# Reshaping a nanobody against TsaE

The starting design is a 124-residue nanobody that has no settled position on its target, as modelling cannot place it with confidence. That target is the bacterial tRNA threonylcarbamoyladenosine biosynthesis protein TsaE. All structures and binding effects described here are computed predictions, and none has been measured.

Target sequence: MKFITENISQTKKIAKDLAGKFILMAAKERVPRGAVIIALLGELGSGKTTFVQGFAHGFNIKKKIISPTFVLMRKFNLNNLPFKYFYHIDCYRINNPRELLGLGLEEIFKDPQNIILIEWADKIRQILPRGTNQIFLKHIGEKKREIIFKLSKTDLKK

Starting nanobody: QVQLQESGGGLVQAGGSLRLSCAASGRTSSILQMGWFRQAPGKEREFVAAISWSAGRTYDADSVKGRFAISRDNAKNTVYLQMNSLKPEDTAVYYCAAQSIISRNQDPSLYEYWGQGTQVTVSS

A model of the two together, with the target as the first chain:
């Protein structure tokens, strides 16, 4: 699926709608699987943090989401949803993926109660599970963004 | 939401040892990292040690590296600070802290929950 957005509000709307899709899919899912993992891929200024903000609004997270240089991972409790926890991970400063393994990332990835959004996910490609959803963001104009969803075929076939 | 209670402080001679404990209660499922900070009179609060909640990865300040060890007991929701080879300059109020984030820098402003502190006094 491919989208062209003309402004920040449109990018947030697409992200919020995607969060709603995963909520509905998880509510229907009977067979446990690992966490829902979404990899954000794109250059600096491509709209990844804007996408994260819109996605988090889909879970009724009202607090402003920022990606300070020093923050690697943030956990949010979710209420009355099929997911119990939302994780925002920012790999911008990761040089070695083993840094995240030391934080228990493998156990986080295995828990189907988790939904996880990873900025700069290409930095940790070798530790991402099979079935990771990919979202490509591209700057194509001053306020225009191209957003491509490559969602897991396992999620699509259910 | 999260309450932190320190214990184990006291008076000890230089070269001695103490073990601090911090029990976490309340909605502890949101915690990703716990740590210890200290504040000496007239100084700013400084980082001592931290431990990640799930994997047990530890972080130590250079001033205590090799002398202090942080650990966690998952069953008791408790974090420990083993302090060995104590020096008079280790004299401070020690604070337990917890946060729902992981960062490379151990900035006190990133920690959401704090204990009331426990006094450690090292006599020469």
């Amino acid at each position: 699926m491919k989208f062209i957005t003309e402004n920040i509000s449109q990018t947030k709307k697409i992200a919020k709608d995607l969060a709603g899709k995963f909520i509905l899919m998880a509510a229907k899912e009977r067979v446990p699987r690992g966490a829902v993992i979404i990899a954000l891929l794109g250059e600096l200024g491509s709209g990844k943090t804007t996408f994260v903000q819109g996605f988090a609004h889909g879970f009724n997270i009202k607090k402003k989401i920022i990606s300070p240089t020093f923050v690697l991972m943030r956990k949010f409790n979710l209420n009355n949803l099929p997911f119990k926890y939302f994780y925002h991970i920012d790999c911008y400063r990761i040089n070695n993926p083993r840094e995240l393994l030391g934080l228990g990332l493998e156990e986080i990835f295995k828990d189907p109660q988790n939904i996880i959004l990873i900025e700069w996910a290409d930095k940790i490609r070798q530790i991402l599970p099979r079935g990771t959803n990919q979202i490509f963001l591209k700057h194509i104009g001053e306020k225009k963004r191209e957003i491509i969803f490559k969602l897991s075929k396992t999620d699509l076939k259910k | 939401q999260v309450q932190l209670q320190e214990s184990g402080g006291g008076l000890v001679q230089a070269g001695g040892s103490l073990r601090l404990s911090c029990a976490a209660s309340g909605r502890t499922s949101s915690i990703l990292q716990m740590g210890w900070f200290r504040q000496a009179p007239g100084k700013e609060r400084e980082f001592v040690a931290a431990i990640s909640w799930s994997a047990g990865r530890t972080y130590d300040a250079d001033s205590v590296k090799g002398r202090f060890a942080i650990s966690r007991d998952n069953a008791k929701n408790t974090v420990y600070l083993q302090m060995n080879s104590l020096k008079p300059e280790d004299t401070a109020v020690y604070y337990c802290a917890a946060q729902s984030i992981i960062s490379r820098n151990q900035d006190p402003s990133l920690y959401e929950y704090w204990g009331q502190g426990t006094q450690v006094t090292v006599s020469s």

Residues are numbered sequentially along each chain, not by an antibody convention. Each variant is built on the best design so far and compared with it. CDR1, CDR2 and CDR3 are the nanobody's three binding loops.

## S100P

Replacing Ser100 in CDR3 with proline raises predicted affinity. The nanobody now takes up a defined position, with a hydrogen bond between the backbones of Pro100 and the target's Lys75, a strand residue. Proline has no amide hydrogen to donate, but its carbonyl can accept a bond. Its ring also restricts the main chain, which may hold the loop in a shape that suits the strand. The swap is kept.

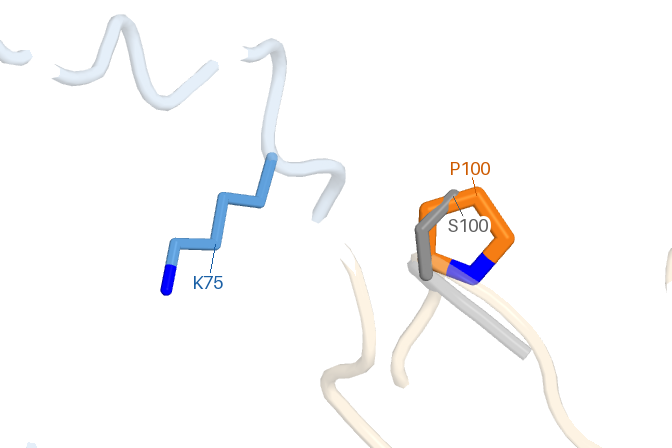
S100P is shown beside target Lys75, with the old side chain in gray, the new one in orange and the target residue in blue. Each close-up shows one of several predicted models, with close polar atoms joined by dashes; only those that persist from model to model count as bonds in the text.

## R27I, L32F and I101Q

With R27I and L32F in CDR1 and I101Q in CDR3, the variant underperforms badly in silico and can no longer be placed reliably. Beforehand, Arg27 hydrogen-bonds to target Asn79, Leu32 lies against target Met73, Arg74 and Lys75, and Ile101 rests on target Val71 and Arg74. A bulky ring at 32 could crowd the strand, and a polar amide at 101 could spoil the packing, but the three effects cannot be separated. All three swaps are dropped.

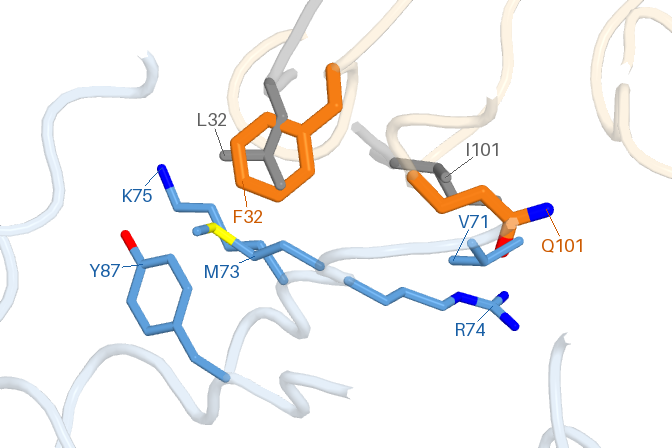
L32F and I101Q are shown with target Val71, Met73, Arg74, Lys75 and Tyr87.

## S30D and N105H

Pairing S30D in CDR1 with N105H in CDR3 makes predicted affinity fall sharply. In the best design so far, Ser30 only grazes target Lys75 and Asn77, while Asn105 sits against target Phe70. The variant has no dependable placement, so its contacts cannot be read. Either the cost of stripping water from aspartate or the larger shape of histidine could be responsible, and neither swap is retained.

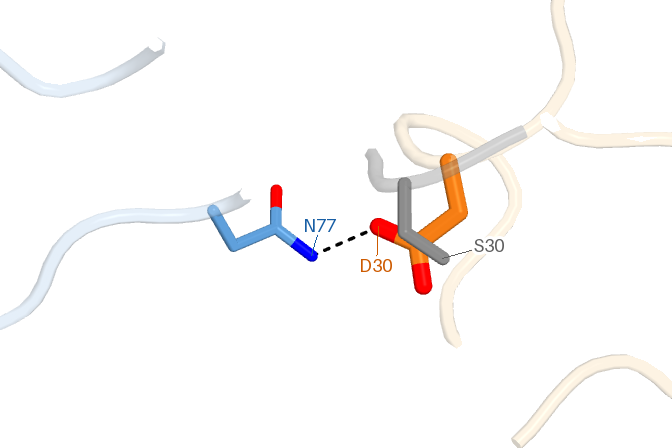
S30D is shown next to target Asn77.

## S30I

The single CDR1 swap S30I is predicted to boost binding. Where serine makes only glancing contact, isoleucine settles against the target's Lys75, Phe76 and Asn77. A branched hydrocarbon can cover the nonpolar portions of even polar residues, and this apparently outweighs the loss of the hydrogen bond from binder Arg27 to target Asn79. Ile30 joins Pro100 in the best design so far.

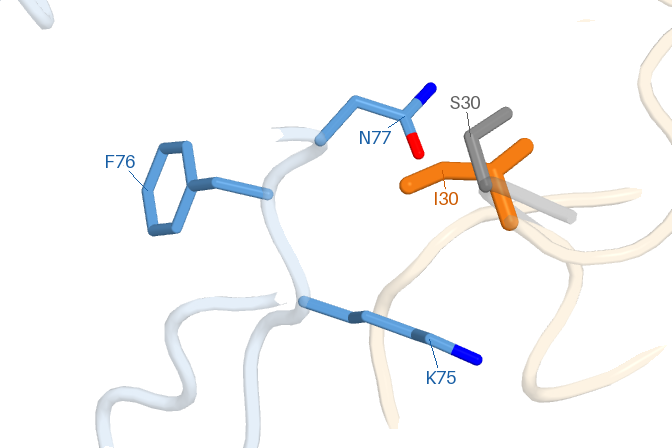
S30I is shown alongside target Lys75, Phe76 and Asn77.

## S52D, R57S and I101W

When S52D and R57S in CDR2 accompany I101W in CDR3, the modelled interaction gets much weaker. The original CDR2 contacts are slight: Ser52 brushes target Leu103, and Arg57 brushes target Glu99 and Gly102. Ile101 is more closely engaged, against target Val71 and Arg74. After the swaps, the nanobody loses its defined position. Tryptophan may be too large for its site, or aspartate poorly suited to a leucine neighbour, though neither is tested alone. The variant is discarded.

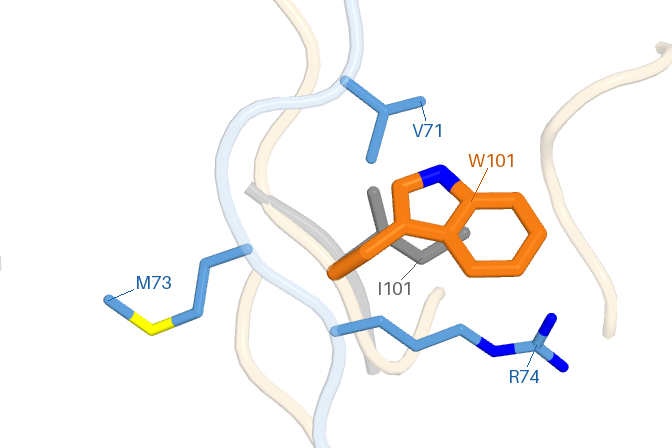
I101W is shown with target Val71, Met73 and Arg74.

## N105V

Changing Asn105 in CDR3 to valine is predicted to diminish binding. Asparagine lies against the target's Phe70, whereas the valine variant yields no reliable arrangement of the complex. An aromatic neighbour evidently does not guarantee a gain from a more hydrophobic residue. Asparagine's flat amide, or its tolerance of unusual backbone angles, may matter here, and Asn105 stays.

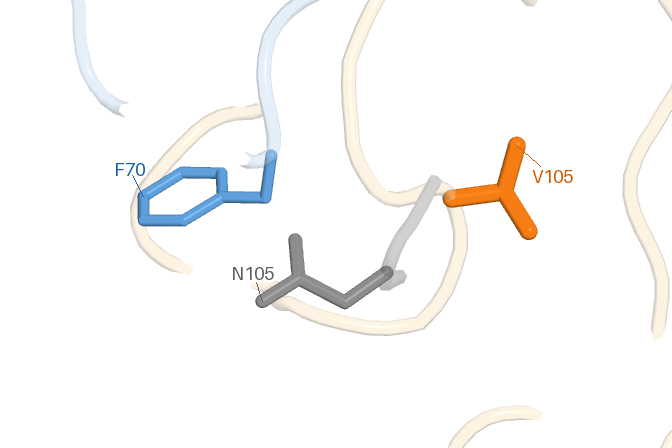
N105V is shown near target Phe70, with the variant laid onto the earlier design's pose.

## R57K

The conservative CDR2 swap R57K leaves predicted affinity essentially unchanged. Arginine only skims the target's Glu99 and Gly102, and the shorter lysine keeps the positive charge but makes no lasting contact. So marginal a contact seems to contribute little. With nothing gained, Arg57 remains.

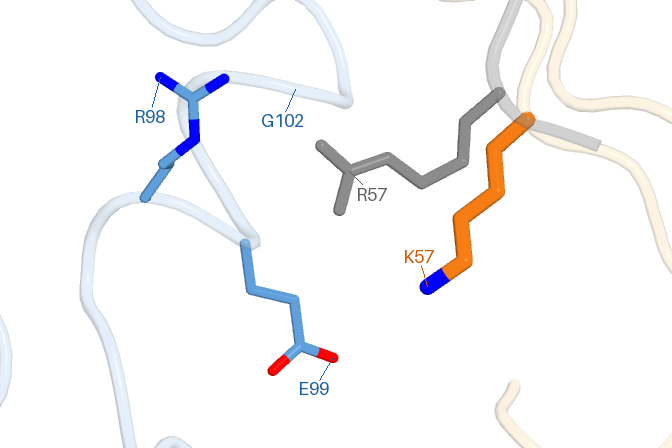
R57K is shown with target Arg98, Glu99 and Gly102.

## S52L and S54R

A variant carrying S52L and S54R, both in CDR2, is predicted to bind more tightly. Leu52 rests against the target's Leu103, which serine scarcely reaches. At position 54, a hydrogen bond to the backbone of that same leucine gives way to a salt bridge with target Glu107.

CDR3 adjusts as well: Ile102 loses its packing against target Leu72, and Ser103 loses a hydrogen bond to the backbone of target Phe70. The new hydrophobic contact, the charge pair or both presumably repay these losses. The two swaps go forward together.

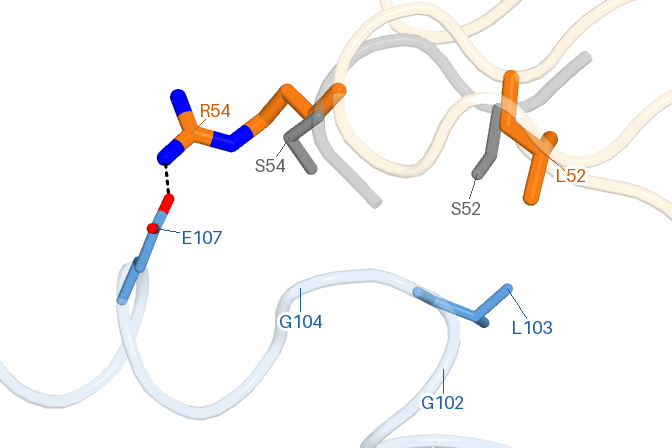
S52L and S54R are shown with target Gly102, Leu103, Gly104 and Glu107.

## L110Y

With L110Y in CDR3, the modelled interaction is about as strong as before. Leucine and tyrosine both lean on the target's Val71, and the larger ring finds no additional partner. The best design so far keeps Leu110.

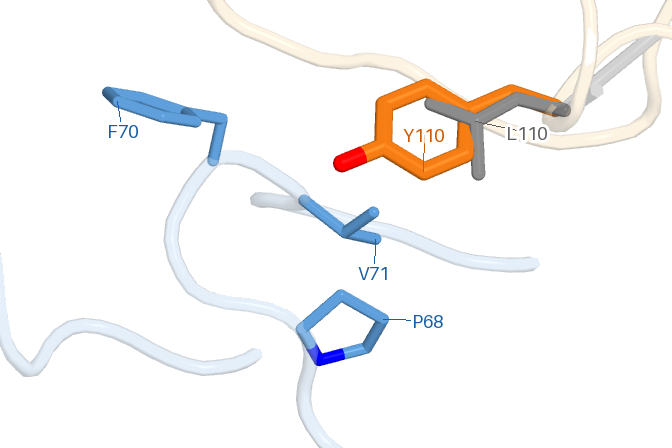
L110Y is shown near target Pro68, Phe70 and Val71.

## R27E, I101M and L110Y

Combining R27E in CDR1 with I101M and L110Y in CDR3 gives a variant that outperforms the best design so far in silico. Glu27 gives up arginine's hydrogen bond to target Asn79 and most of its contact with target Asn77. Met101 covers target Val71 and Arg74, as isoleucine does, and Tyr110 now reaches target Pro68 as well as Val71.

Because L110Y alone is neutral, the gain probably needs at least one of its companions. Flexible methionine may fit the strand more comfortably, or glutamate may suit the positive charges along it. All three swaps are adopted.

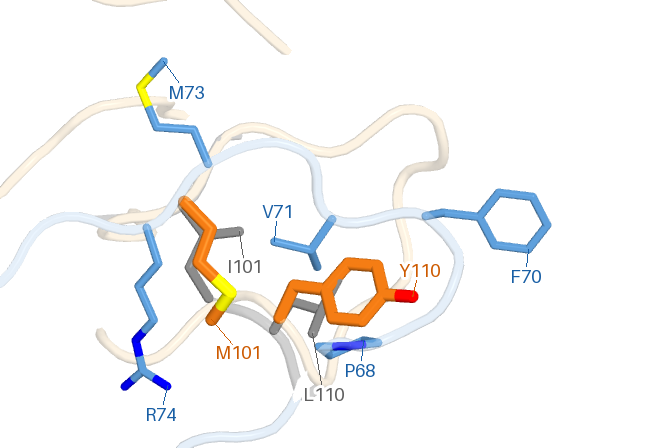
I101M and L110Y are shown with target Pro68, Phe70, Val71, Met73 and Arg74.

## R54W, S103P and Y110F

After R54W in CDR2 and S103P and Y110F in CDR3, predicted affinity falls steeply. Trp54 forfeits the salt bridge to target Glu107 and finds no stable replacement. Ser103 lies against target Val71, but Pro103 merely grazes target Phe70. The ring at 110 also moves to Phe70, leaving target Pro68 and Val71.

The disturbance spreads. Binder Ile30 loses contact with target Lys75. Binder Arg104 gains packing against target Arg93, but loses both a hydrogen bond to that residue's backbone and a salt bridge to target Glu99. Proline may distort CDR3 at this position, although the blame cannot be assigned to one swap. None is kept.

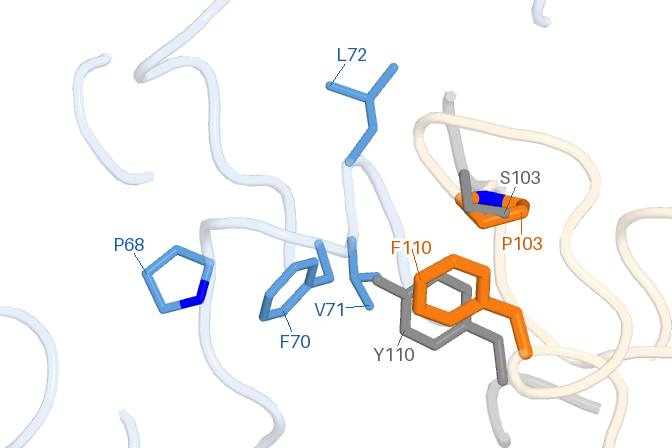
S103P and Y110F are shown with target Pro68, Phe70, Val71 and Leu72.

## I102V and Y110F

Two small trims in CDR3, I102V and Y110F, weaken the modelled interaction. Val102 preserves isoleucine's backbone hydrogen bonds with target Leu72 and Met73, along with its packing against target Met73 and Leu103. Phe110 still meets target Val71 but no longer Pro68. That lost contact could explain the decline, as could the smaller valine filling its site less completely. Ile102 and Tyr110 remain.

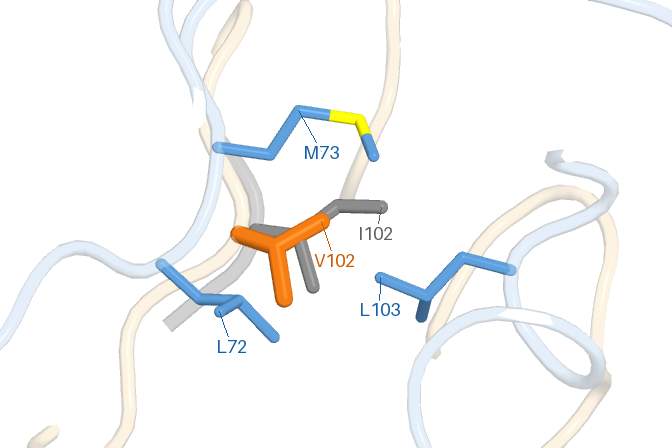
I102V is shown among target Leu72, Met73 and Leu103.

## A55V, R104L and D107E

With A55V in CDR2 and R104L and D107E in CDR3, predicted affinity rises. Val55 offers more hydrocarbon than alanine to the same partner, target Leu103. Leu104 retains the backbone hydrogen bond with target Phe70 and the packing against target Phe70 and Leu72. It gives up arginine's salt bridge to target Glu99, and it lies against target Arg93 instead of bonding to its backbone. Neither acidic residue at 107 makes a persistent contact.

Exposed polar bonds compete with water, so trading them for nonpolar contact can pay. That is a plausible reading here, though no swap is isolated. All three are carried forward.

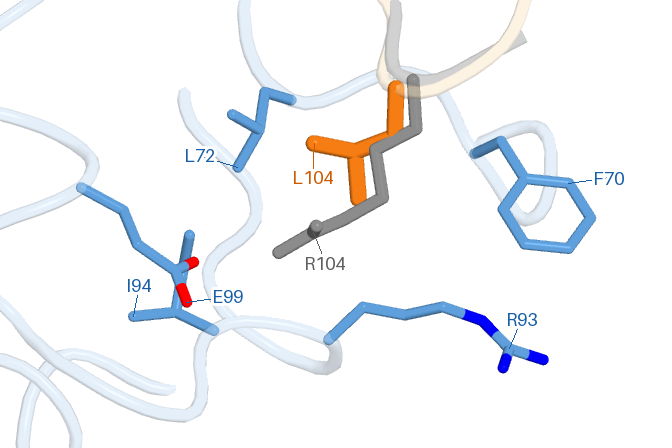
R104L is shown with target Phe70, Leu72, Arg93, Ile94 and Glu99.

## R54F and Y110L

The variant with R54F in CDR2 and Y110L in CDR3 is predicted to bind more weakly. By this stage Arg54 only brushes target Gly104 and Ile108, and phenylalanine makes similarly faint contact with target Lys75 and Tyr87. Either residue at 110 rests on target Val71. These contacts do not explain the decline, and both swaps are set aside.

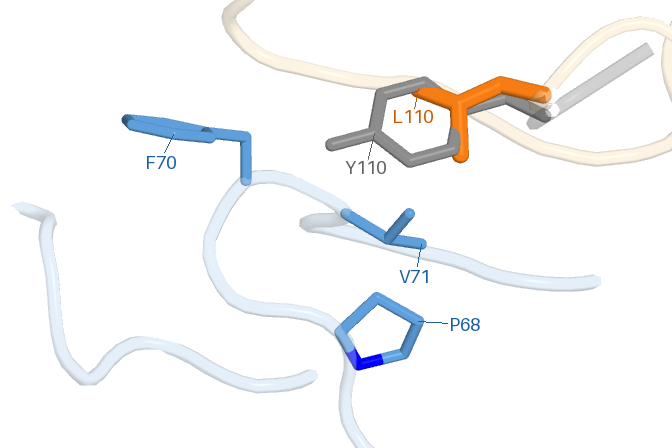
Y110L is shown near target Pro68, Phe70 and Val71.

## P100Q and I102V

Together, P100Q and I102V in CDR3 are predicted to diminish binding greatly. Gln100 keeps the backbone pairing with target Lys75 and even adds hydrogen bonds to target Lys63 and the Lys75 backbone. Val102 has the same partners as isoleucine. Elsewhere, however, binder Glu112 loses its salt bridge to target Arg74, and binder Arg54 comes close to the like charge of Lys75.

Extra hydrogen bonds may not make up for losing proline's hold on the loop, although valine could share the cost. Pro100 and Ile102 stay.

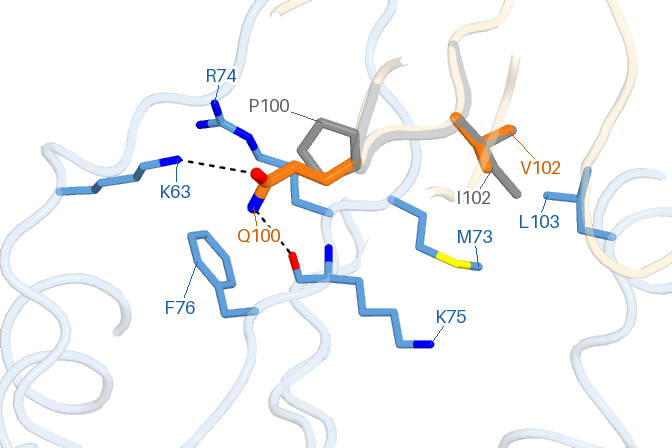
P100Q and I102V are shown with target Lys63, Met73, Arg74, Lys75, Phe76 and Leu103.

## I30S

The CDR1 reversion I30S underperforms in silico. Isoleucine at this point sits against the target's Asn77, while serine makes only light contact with that residue and Lys75. The result mirrors the earlier gain from S30I and suggests that nonpolar coverage here still matters after the intervening changes. Ile30 is retained.

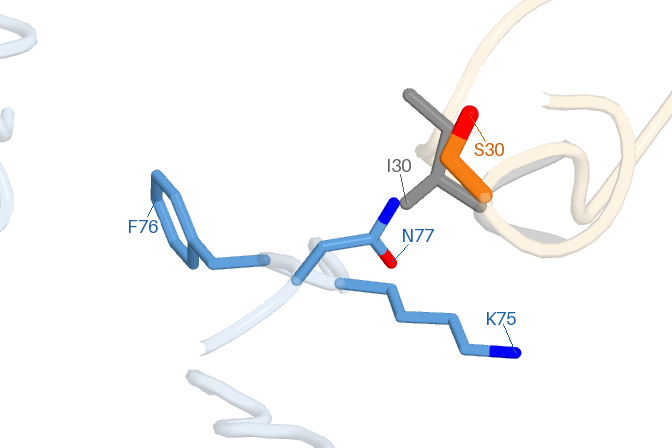
I30S is shown beside target Lys75, Phe76 and Asn77.

## I30R

Placing arginine at the same position, I30R, makes the modelled interaction far weaker. Despite its length, arginine only skims target Lys75 and Asn77, losing isoleucine's close fit against the latter. The salt bridge from binder Glu112 to target Arg74 also disappears. Size alone therefore seems insufficient, and a positive charge near Lys75 may add repulsion. Ile30 again stays.

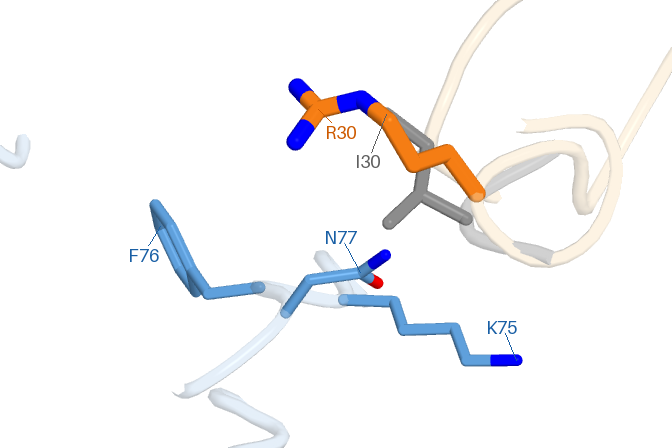
I30R is shown beside target Lys75, Phe76 and Asn77.

## The resulting design

The best design overall is the variant that introduces A55V, R104L and D107E, and it also carries R27E, S30I, S52L, S54R, S100P, I101M and L110Y. It is predicted to bind far more tightly than the starting nanobody, and its interface is modelled with confidence.

Final nanobody: QVQLQESGGGLVQAGGSLRLSCAASGETSIILQMGWFRQAPGKEREFVAAILWRVGRTYDADSVKGRFAISRDNAKNTVYLQMNSLKPEDTAVYYCAAQPMISLNQEPSYYEYWGQGTQVTVSS

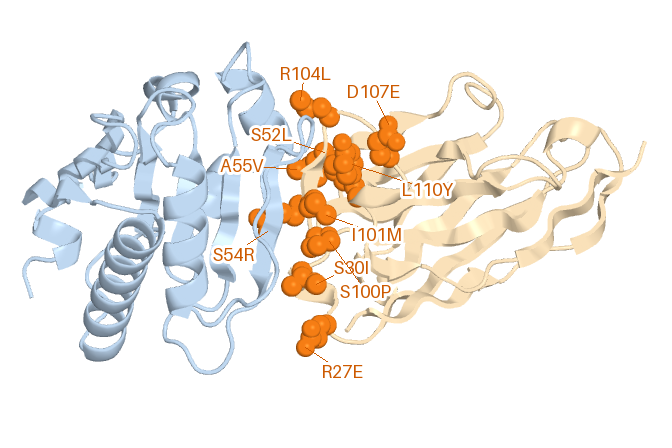
The whole final complex is shown with the target in pale blue, the binder in pale orange and the side chains that differ from the start as orange spheres.

## What TsaE asks of a binder

The predictions favor a CDR3 that runs along target residues Phe70 to Lys75, pairing backbone to backbone through binder positions 100, 102 and 104. Proline is preferred at 100, probably for the shape it imposes. Nonpolar side chains surround this pairing: binder Met101 covers target Val71 and Arg74, Ile102 meets target Met73 and Leu103, and Leu104 lies against target Phe70, Leu72 and Arg93. Binder Ser103 and Tyr110 add contact with target Val71, Asn105 meets target Phe70, and Glu112 forms salt bridges with target Lys63 and Arg74.

On the flanks, the favored design relies largely on aliphatic residues. Binder Ile30 rests on target Asn77, Leu32 on target Met73 and Lys75, and Val55 on target Leu103. Binder Ser29 adds a backbone hydrogen bond to target Lys75 and contact with target Tyr85. Single swaps directly support Pro100, Ile30 and Asn105, while the other preferences rest on grouped swaps or modelled contacts.

The predictions disfavor serine and especially arginine at 30, as well as valine at 105. Less certainly, because the swaps come in groups, they argue against an aromatic ring at 32 or 54, glutamine or tryptophan at 101, valine at 102 and proline at 103. Overall, they favor well-fitted nonpolar side chains that leave the backbone pairing and the Glu112 salt bridges intact.